An aspartate in a loop stands out on an otherwise helical patch of our target, a DUF2007 domain-containing protein from Marinilabiliaceae. Around the helices, small and hydrophobic side chains alternate with polar and charged ones. The binder is a 117-residue nanobody. All structures and binding outcomes here are computed, not measured.

The target sequence: MKRIIYGHRVDIEIYKALLEEADITCLVKNEFEEAASAGFGSGLPGNADLFVDESDFDKAETIINAYKESNE

The starting nanobody: QVQLVESGGGLVQAGGSLRLSCAASGINLVFLTPAWYRQDPGKQRALVARITPAGRTTYDDSVKGRFTISRDNAKNTVHLQMNSLKPEDTAVYYCNASLRRLGLNYWGQGTQVTVSS

The two are predicted to dock like this:
Amino acid sequence: MKRIIYGHRVDIEIYKALLEEADITCLVKNEFEEAASAGFGSGLPGNADLFVDESDFDKAETIINAYKESNE
Amino acid sequence: QVQLVESGGGLVQAGGSLRLSCAASGINLVFLTPAWYRQDPGKQRALVARITPAGRTTYDDSVKGRFTISRDNAKNTVHLQMNSLKPEDTAVYYCNASLRRLGLNYWGQGTQVTVSS
Repeated sequence: MKRIIYGHRVDIEIYKALLEEADITCLVKNEFEEAASAGFGSGLPGNADLFVDESDFDKAETIINAYKESNE
Repeated sequence: QVQLVESGGGLVQAGGSLRLSCAASGINLVFLTPAWYRQDPGKQRALVARITPAGRTTYDDSVKGRFTISRDNAKNTVHLQMNSLKPEDTAVYYCNASLRRLGLNYWGQGTQVTVSS
């Protein structure tokens, strides 16, 4: 899997929903959980990474960019 | 703003064909689920056909094998090919595009399809 975008959790969950409607498998990695795994616990997490299969990367990027342009 | 504009309706003889088109502006259909609904006088709108962003289609049983929904993401359009038309296909047809998980739901103004016997 390859990271496609990093951002605020609210936005990442929106992008995940868009990709799932297109049958694109994706994974969200919470920045807080990654920091906690490395022994760096902190307050409420604000950001996350979104990952997709490399074969889906171009399609997923197209969908995310189309959504962002529609909301700009 | 977001607009869906239907075209291709009209009067056709039974057994004939029509191709409905829906052009979207102000939003990209690539992440939405376009659909066609019909409305009979005195009734609520009923689903005719739907196509998801993944390309999965759903048809009402009465139109299976006769109607085909398709999308053209490059042109930001969706189409309904209507073959073997029957008088009971007469209705106003509406273009819809939605994404339920995000509360998005858009409608066109409708196009009349009239099938004469």

Numbering runs sequentially along each chain and follows no antibody scheme. Every replacement is made in the nanobody's binding loops, CDR1, CDR2 and CDR3. Each variant is built on and compared with the current lead, which at first is the starting design.

## F31L, L99F and L102I

In CDR1, F31 lies against the target's L18, A66 and Y67. In CDR3, L99 meets target E21 and L102 meets target I14. Should we expect F31L, L99F and L102I together to bind worse than the current lead?

Yes, far worse in the prediction. No reliable complex emerges, so we have no new contacts to read. Removing a ring at one spot and adding one at another may spoil the fit, but we cannot single out a cause.

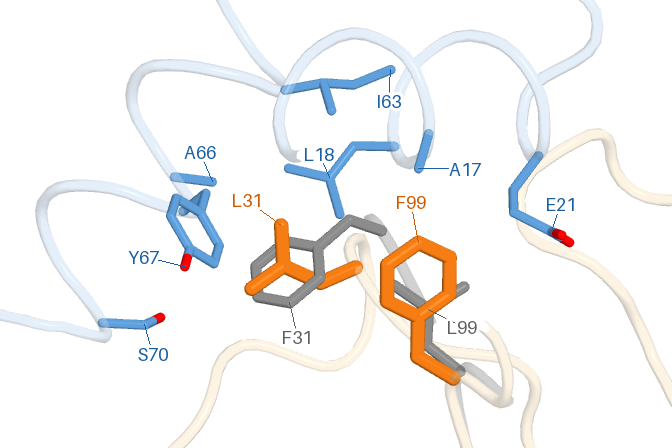
F31L and L99F near target L18, E21, A66 and Y67, with old side chains gray, new ones orange and target residues blue. These views use one predicted model apiece and draw its polar contacts as dashes; the text follows the consensus of the predictions, so the two can differ.

## A54R and R56N

In CDR2, A54 sits against target A22 and D23, the loop aspartate, with which R56 forms a salt bridge. Do A54R and R56N leave the target more firmly held?

No, the predicted hold is much weaker, and the binding position becomes uncertain. The positive charge moves only a short way along the loop, but perhaps an arginine cannot fit where alanine sat, or cannot reach the aspartate from there.

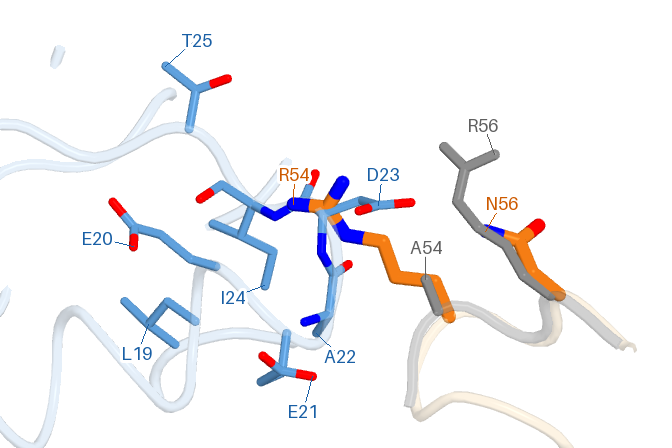
A54R and R56N laid onto the earlier design's pose, beside target A22 and D23.

## P34Q and R101K

P34 in CDR1 has no lasting contact with the target, while R101 in CDR3 rests on target A17 and pairs with E20. Is the variant with P34Q and R101K predicted to be a poorer binder?

No, it is modelled as a better one and becomes the current lead. K101 keeps the arginine's partners, Q34 stays clear of the target, and the binder's V30 loses its packing against target I63. These contacts do not explain the gain.

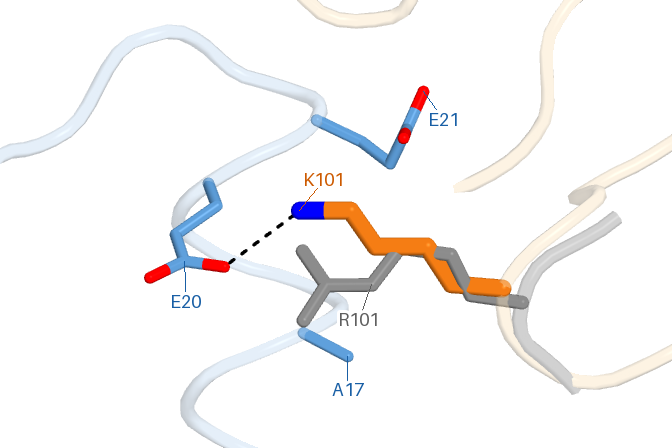
R101K with target A17, E20 and E21.

## V30L and L102I

V30 in CDR1 now only grazes target A66, and L102 lies across target I14, A17 and L18. Does a variant with V30L and L102I deserve priority?

Yes, predicted binding rises, and we carry both replacements forward. L30 reaches target T62, I63 and A66. I102 keeps only I14, while the binder's L99 picks up target L18. The longer leucine plausibly fills space that valine left open, though the credit belongs to the pair.

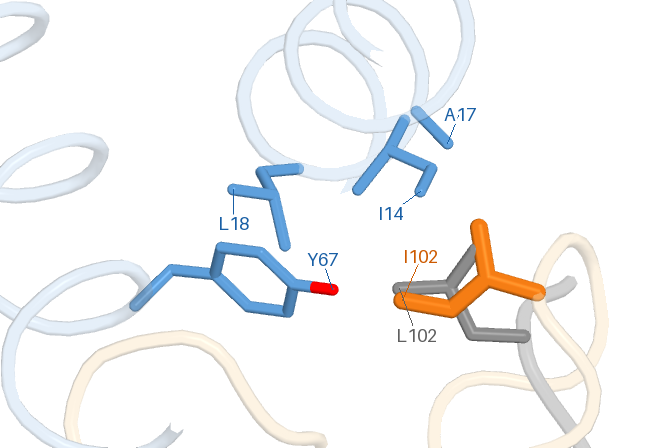
L102I with target I14, A17, L18 and Y67.

## F31Y, R56L and L99K

F31 touches target L18, A66, Y67 and S70, R56 pairs with target D23, and L99 covers target L18 and E21. Which way does predicted binding move with F31Y, R56L and L99K?

Steeply downward, with no trustworthy arrangement of the two proteins. A hydroxyl and a charge arrive beside hydrophobic surface, while the aspartate loses its positive partner. Any of these could be costly.

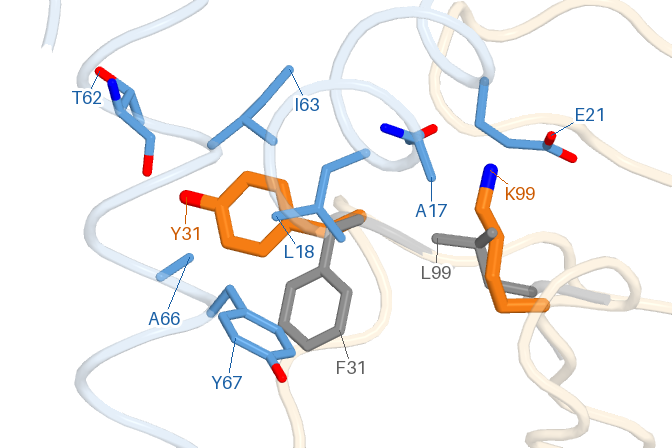
F31Y and L99K laid onto the earlier design's pose, near target L18, E21, A66 and Y67.

## G26A and I102P

G26 in CDR1 brushes target S70, and I102 leans on target I14. With G26A and I102P, do we expect a better binder, a worse one or an equivalent?

A much worse one, by prediction. A26 has no steady contact, and P102 only skims target I14 and Y67. The binder's R100 gains a salt bridge to target E21, but K101 loses its own to E20. Proline restricts the backbone, so it may be reshaping CDR3.

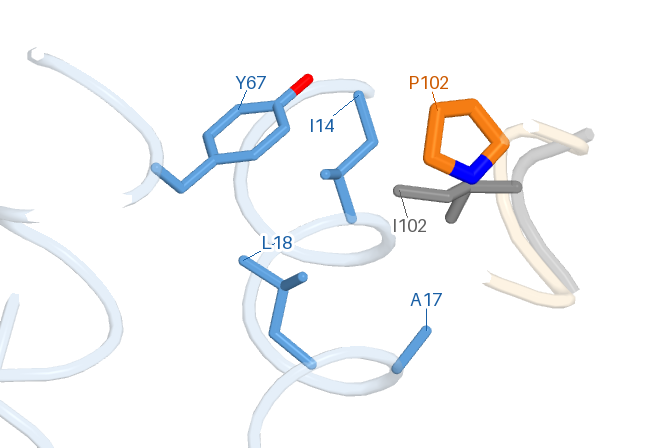
I102P with target I14, A17, L18 and Y67.

## F31L and T52N

F31 spans target L18, A66, Y67 and S70, whereas T52 in CDR2 hardly reaches target E21. Should F31L with T52N bind worse than the current lead?

Yes, the prediction is far worse. N52 makes hydrogen bonds to target D23 and the backbone of E21, but L31 keeps only A66 and Y67. The binder's N28 lets go of target A66 and S70, and L30 of T62. New hydrogen bonds apparently cannot make up for a loosened CDR1.

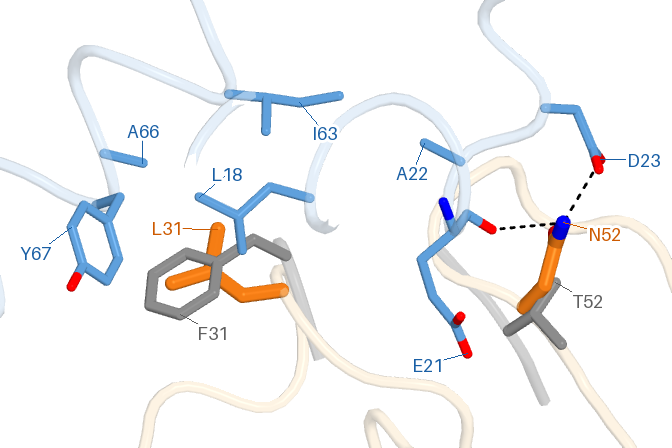
F31L and T52N with target L18, E21, D23, A66 and Y67.

## G26L and N28F

G26 lightly touches target S70. N28, also in CDR1, rests on target A66 and makes a backbone hydrogen bond with S70. Do G26L and N28F give a firmer grip?

No, the computed grip is far looser. L26 meets S70, and F28 spreads over target L18, A66, Y67 and S70 without the hydrogen bond. F31 trades L18 and Y67 for target I63, L30 loses target T62, and L99 gains target A17. The new ring seems to push F31 out of its place.

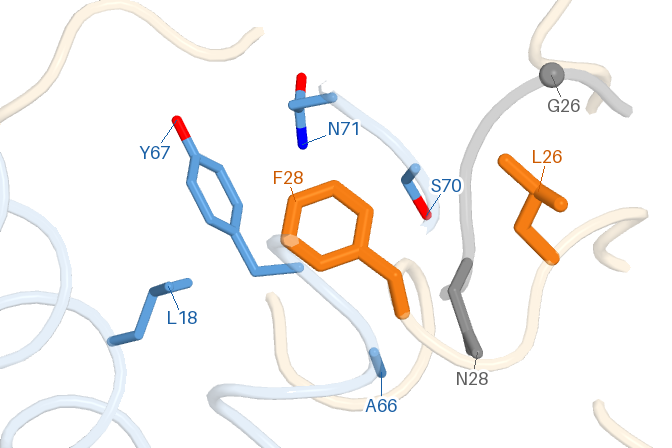
N28F and G26L with target L18, A66, Y67 and S70.

## R56T and K101L

R56 forms a salt bridge with target D23. K101 forms one with target E20 and also lies on A17. Is the variant with R56T and K101L a poorer binder?

Yes, it is predicted to be much poorer. T56 scarcely reaches D23, and L101 keeps A17 but cannot pair with E20. This acidic stretch probably needs positive partners, though we cannot divide the cost between the lost bridges.

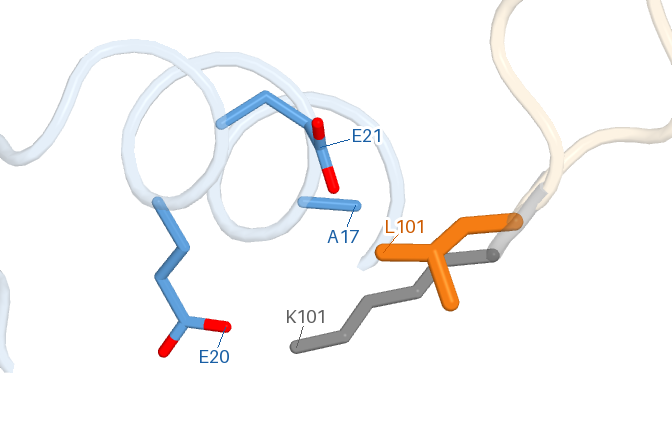
K101L with target A17, E20 and E21.

## I27L and P53I

I27 in CDR1 just grazes target S70, and P53 in CDR2 nestles against target E21 and A22. Should I27L with P53I move up our list?

No, predicted binding falls sharply. L27 still grazes S70 and I53 still meets E21 and A22, so the contacts offer no explanation. One possibility is that proline holds CDR2 in a useful shape.

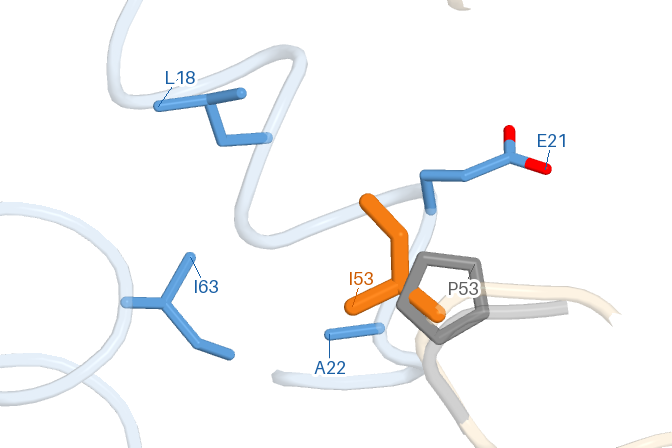
P53I with target L18, E21, A22 and I63.

## N28Q, G55D and T57E

N28 touches target A66 and makes a backbone hydrogen bond with S70. G55 and T57 in CDR2 have no persistent partner on the target. In which direction do N28Q, G55D and T57E take predicted binding?

Upward, and this variant becomes the current lead. Q28 keeps the asparagine's contacts and adds a hydrogen bond to target E69, presumably thanks to its extra methylene. D55 and E57 form no steady contact, although they may help indirectly.

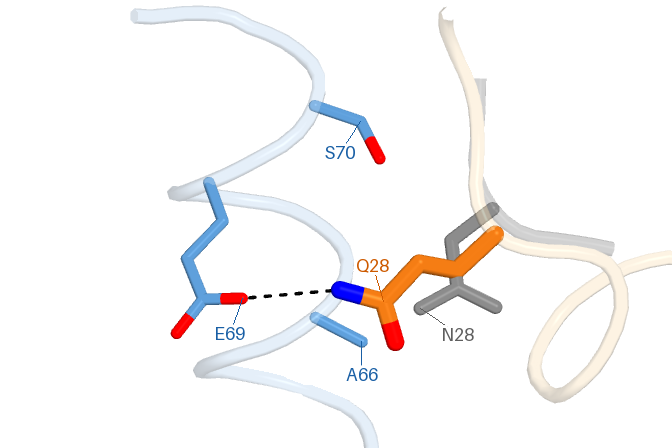
N28Q with target A66, E69 and S70.

## I27P and P53T

In the current lead, I27 rests on target S70, and P53 on target E21 and A22. How do we rate I27P with P53T: better, worse or equivalent?

Far worse, as modelled. T53 still touches A22 and hydrogen-bonds to the backbone of E21 and A22. P27 shifts to target A66, while Q28 loses its hold on A66, E69 and S70. A proline next door may bend Q28 away from the helix.

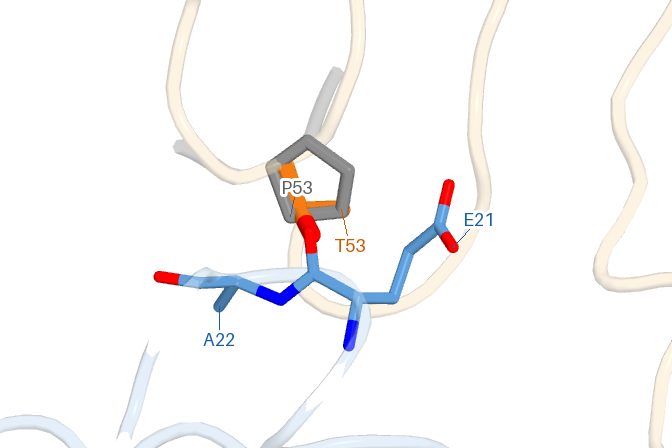
P53T with target E21 and A22.

## L30Y and L99N

L30 sits against target I63 and A66, and L99 against target L18 and E21. Would L30Y with L99N bind worse than the current lead?

Yes, predicted binding is much weaker. Y30 contacts target T62 and I63 but leaves A66, and N99 only brushes target A17, L18 and E21. P53 gains a backbone hydrogen bond with target K59, and I102 reaches L18. Polar asparagine is likely a poor cover for L18, and tyrosine may be too bulky.

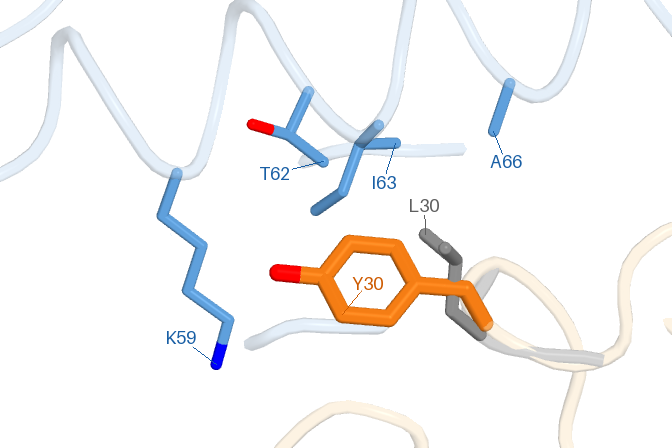
L30Y with target K59, T62, I63 and A66.

## L30F, L99A and I102L

The same two leucines cover target I63 and A66, and L18 and E21, while I102 meets target I14. Is the target held more firmly after L30F, L99A and I102L?

No, far less firmly in the prediction, which finds no dependable binding position. All the new side chains are hydrophobic, so size and shape probably matter too. Alanine, for instance, could leave a gap over L18.

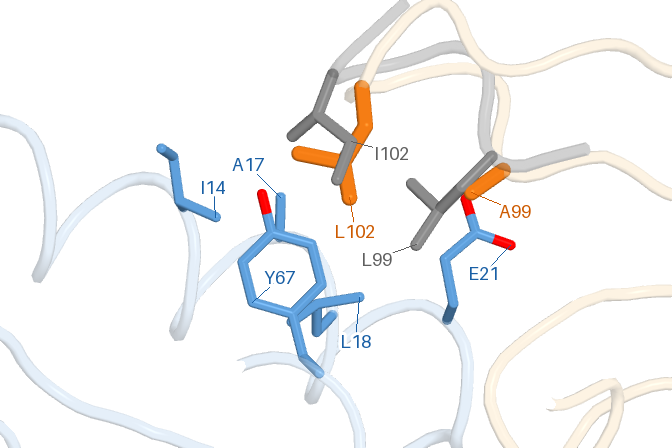
I102L and L99A with target I14, A17, L18 and E21.

## G26Q, I27L and R56N

G26 skims target S70 and I27 rests on it, while R56 lies against target D23 and forms its salt bridge. Do G26Q, I27L and R56N make a poorer binder?

Yes, a poorer one by prediction. Q26 and L27 touch S70 only faintly, and N56 hydrogen-bonds to D23. A neutral amide may be an incomplete substitute for the charge pair, and weaker packing at position 27 could add to the loss.

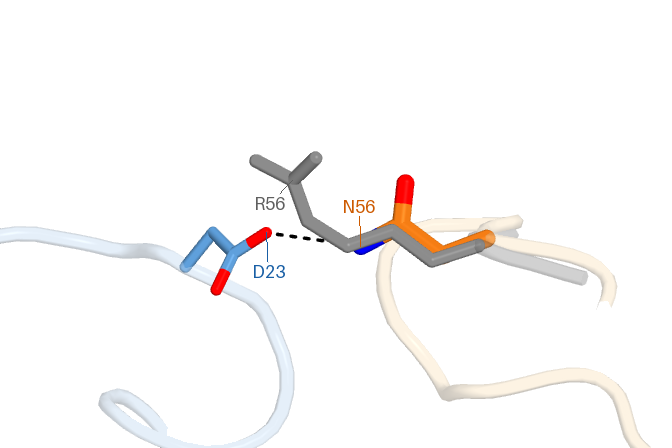
R56N with target D23.

## T52R, P53N and K101Q

T52 is at the fringe of target E21, P53 contacts target E21 and A22, and K101 lies on target A17 and pairs with E20. Is a variant with T52R, P53N and K101Q worth putting first?

No, predicted binding drops a long way, and the complex cannot be placed reliably. An arginine near a glutamate sounds attractive, but it may lack room, and the proline and the E20 salt bridge are given up alongside it.

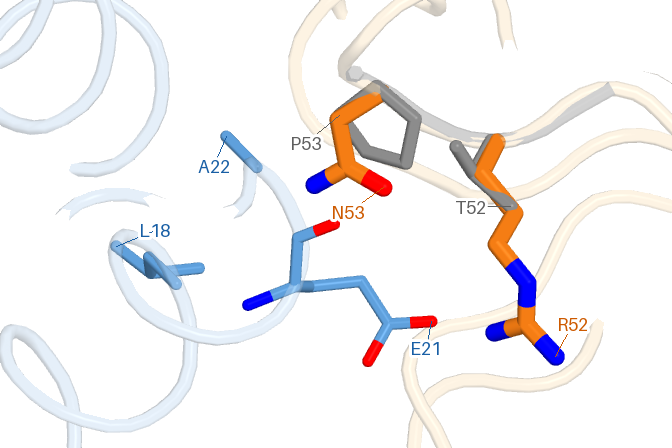
P53N and T52R laid onto the earlier design's pose, near target L18, E21 and A22.

## I27V, F31D and I102A

I27 meets target S70, F31 covers target L18, A66, Y67 and S70, and I102 meets target I14. Where does predicted binding go with I27V, F31D and I102A?

Far down, with no credible model of the complex. Every replacement removes hydrophobic bulk. Aspartate looks especially ill suited, since burying a charge against leucine and alanine is usually expensive.

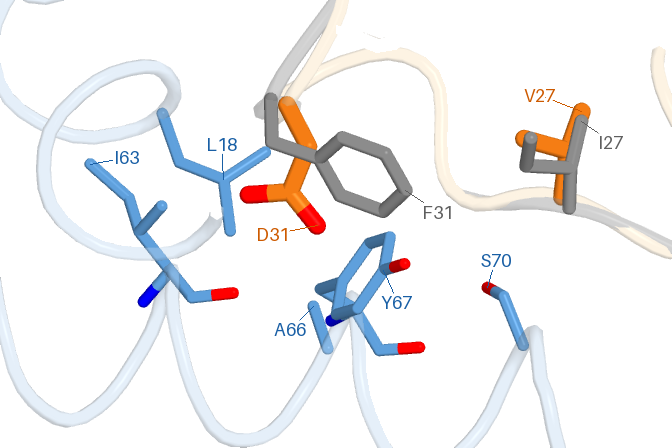
F31D and I27V laid onto the earlier design's pose, near target L18, A66, Y67 and S70.

## P53E and L99F

P53 and L99 both touch target E21, with P53 also on A22 and L99 on L18. Do P53E and L99F give a better, worse or equivalent binder?

A far worse one is predicted, and its position on the target is unresolved. Glutamate may be repelled by target E21 and D23, and phenylalanine may crowd the space that leucine fills.

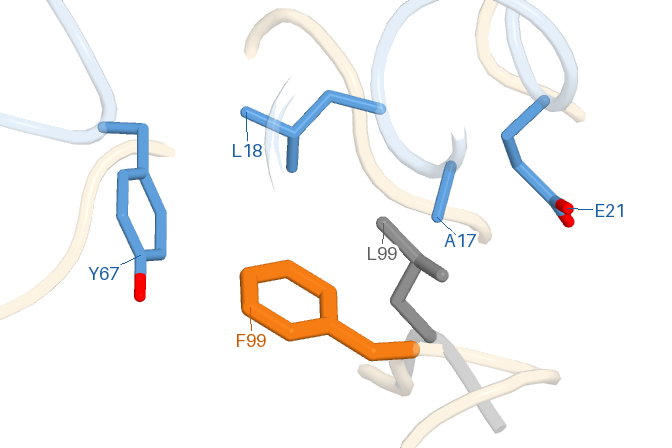
L99F laid onto the earlier design's pose, near target A17, L18, E21 and Y67.

## R56H and I102V

R56 lies along target D23 in a salt bridge, and I102 touches target I14. Should R56H with I102V bind worse than the current lead?

Yes, it is expected to bind worse. H56 hydrogen-bonds to D23, and V102 still meets I14. Histidine is mostly uncharged at neutral pH, so the missing salt bridge is a plausible cause, though the smaller valine may contribute.

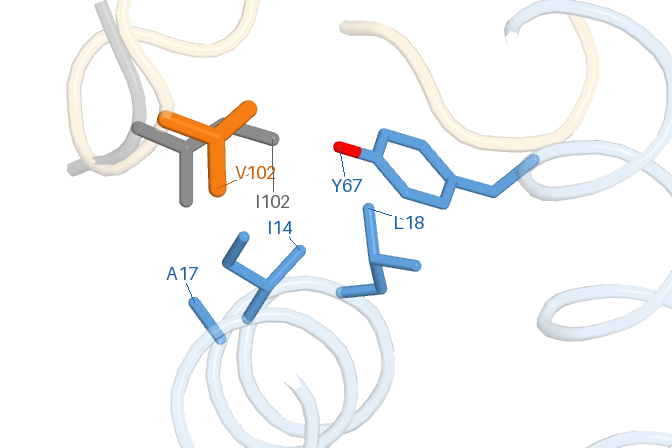
I102V with target I14, A17, L18 and Y67.

## What this target wants

The best design overall carries N28Q, V30L, P34Q, G55D, T57E, R101K and L102I. Its interface is modelled with confidence, and its predicted binding is far better than that of the start.

Its sequence: QVQLVESGGGLVQAGGSLRLSCAASGIQLLFLTQAWYRQDPGKQRALVARITPADRETYDDSVKGRFTISRDNAKNTVHLQMNSLKPEDTAVYYCNASLRKIGLNYWGQGTQVTVSS

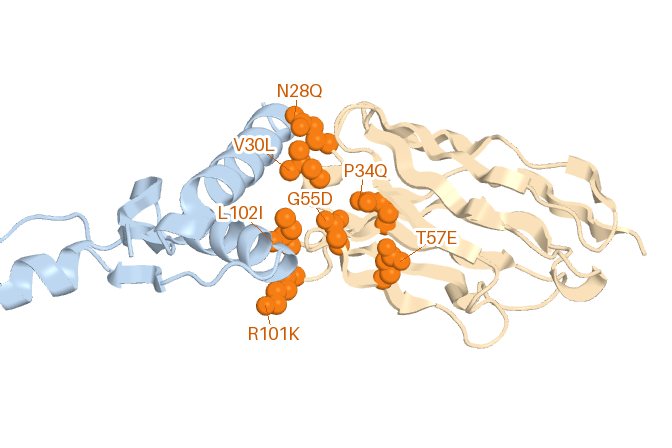
The whole final complex, with the target pale blue, the binder pale orange and the side chains that differ from the start as orange spheres.

So what do the predictions favor? Because replacements always come in groups, our preferences for single positions are inferences. At the center, they favor closely fitted hydrophobic side chains: F31 over target L18, A66, Y67 and S70, L30 against target I63 and A66, L99 over target L18 and E21, and I102 on target I14. Every variant that replaces F31 or L99 is predicted to bind far worse.

Along the acidic stretch, they favor positive partners, R56 for target D23 and K101 for target E20. In CDR2, compact P53 and A54 suit the surface around target A22. In CDR1, I27 rests on target S70, Q28 reaches target E69, and the unchanged T33 hydrogen-bonds to target E21.

The predictions argue against polar or charged groups at 31 and 99, extra rings at 28, 30 or 99, neutral residues at 56 and 101, and either removing the proline at 53 or adding one at 27 or 102. They also warn against accepting a new hydrogen bond at the cost of established packing.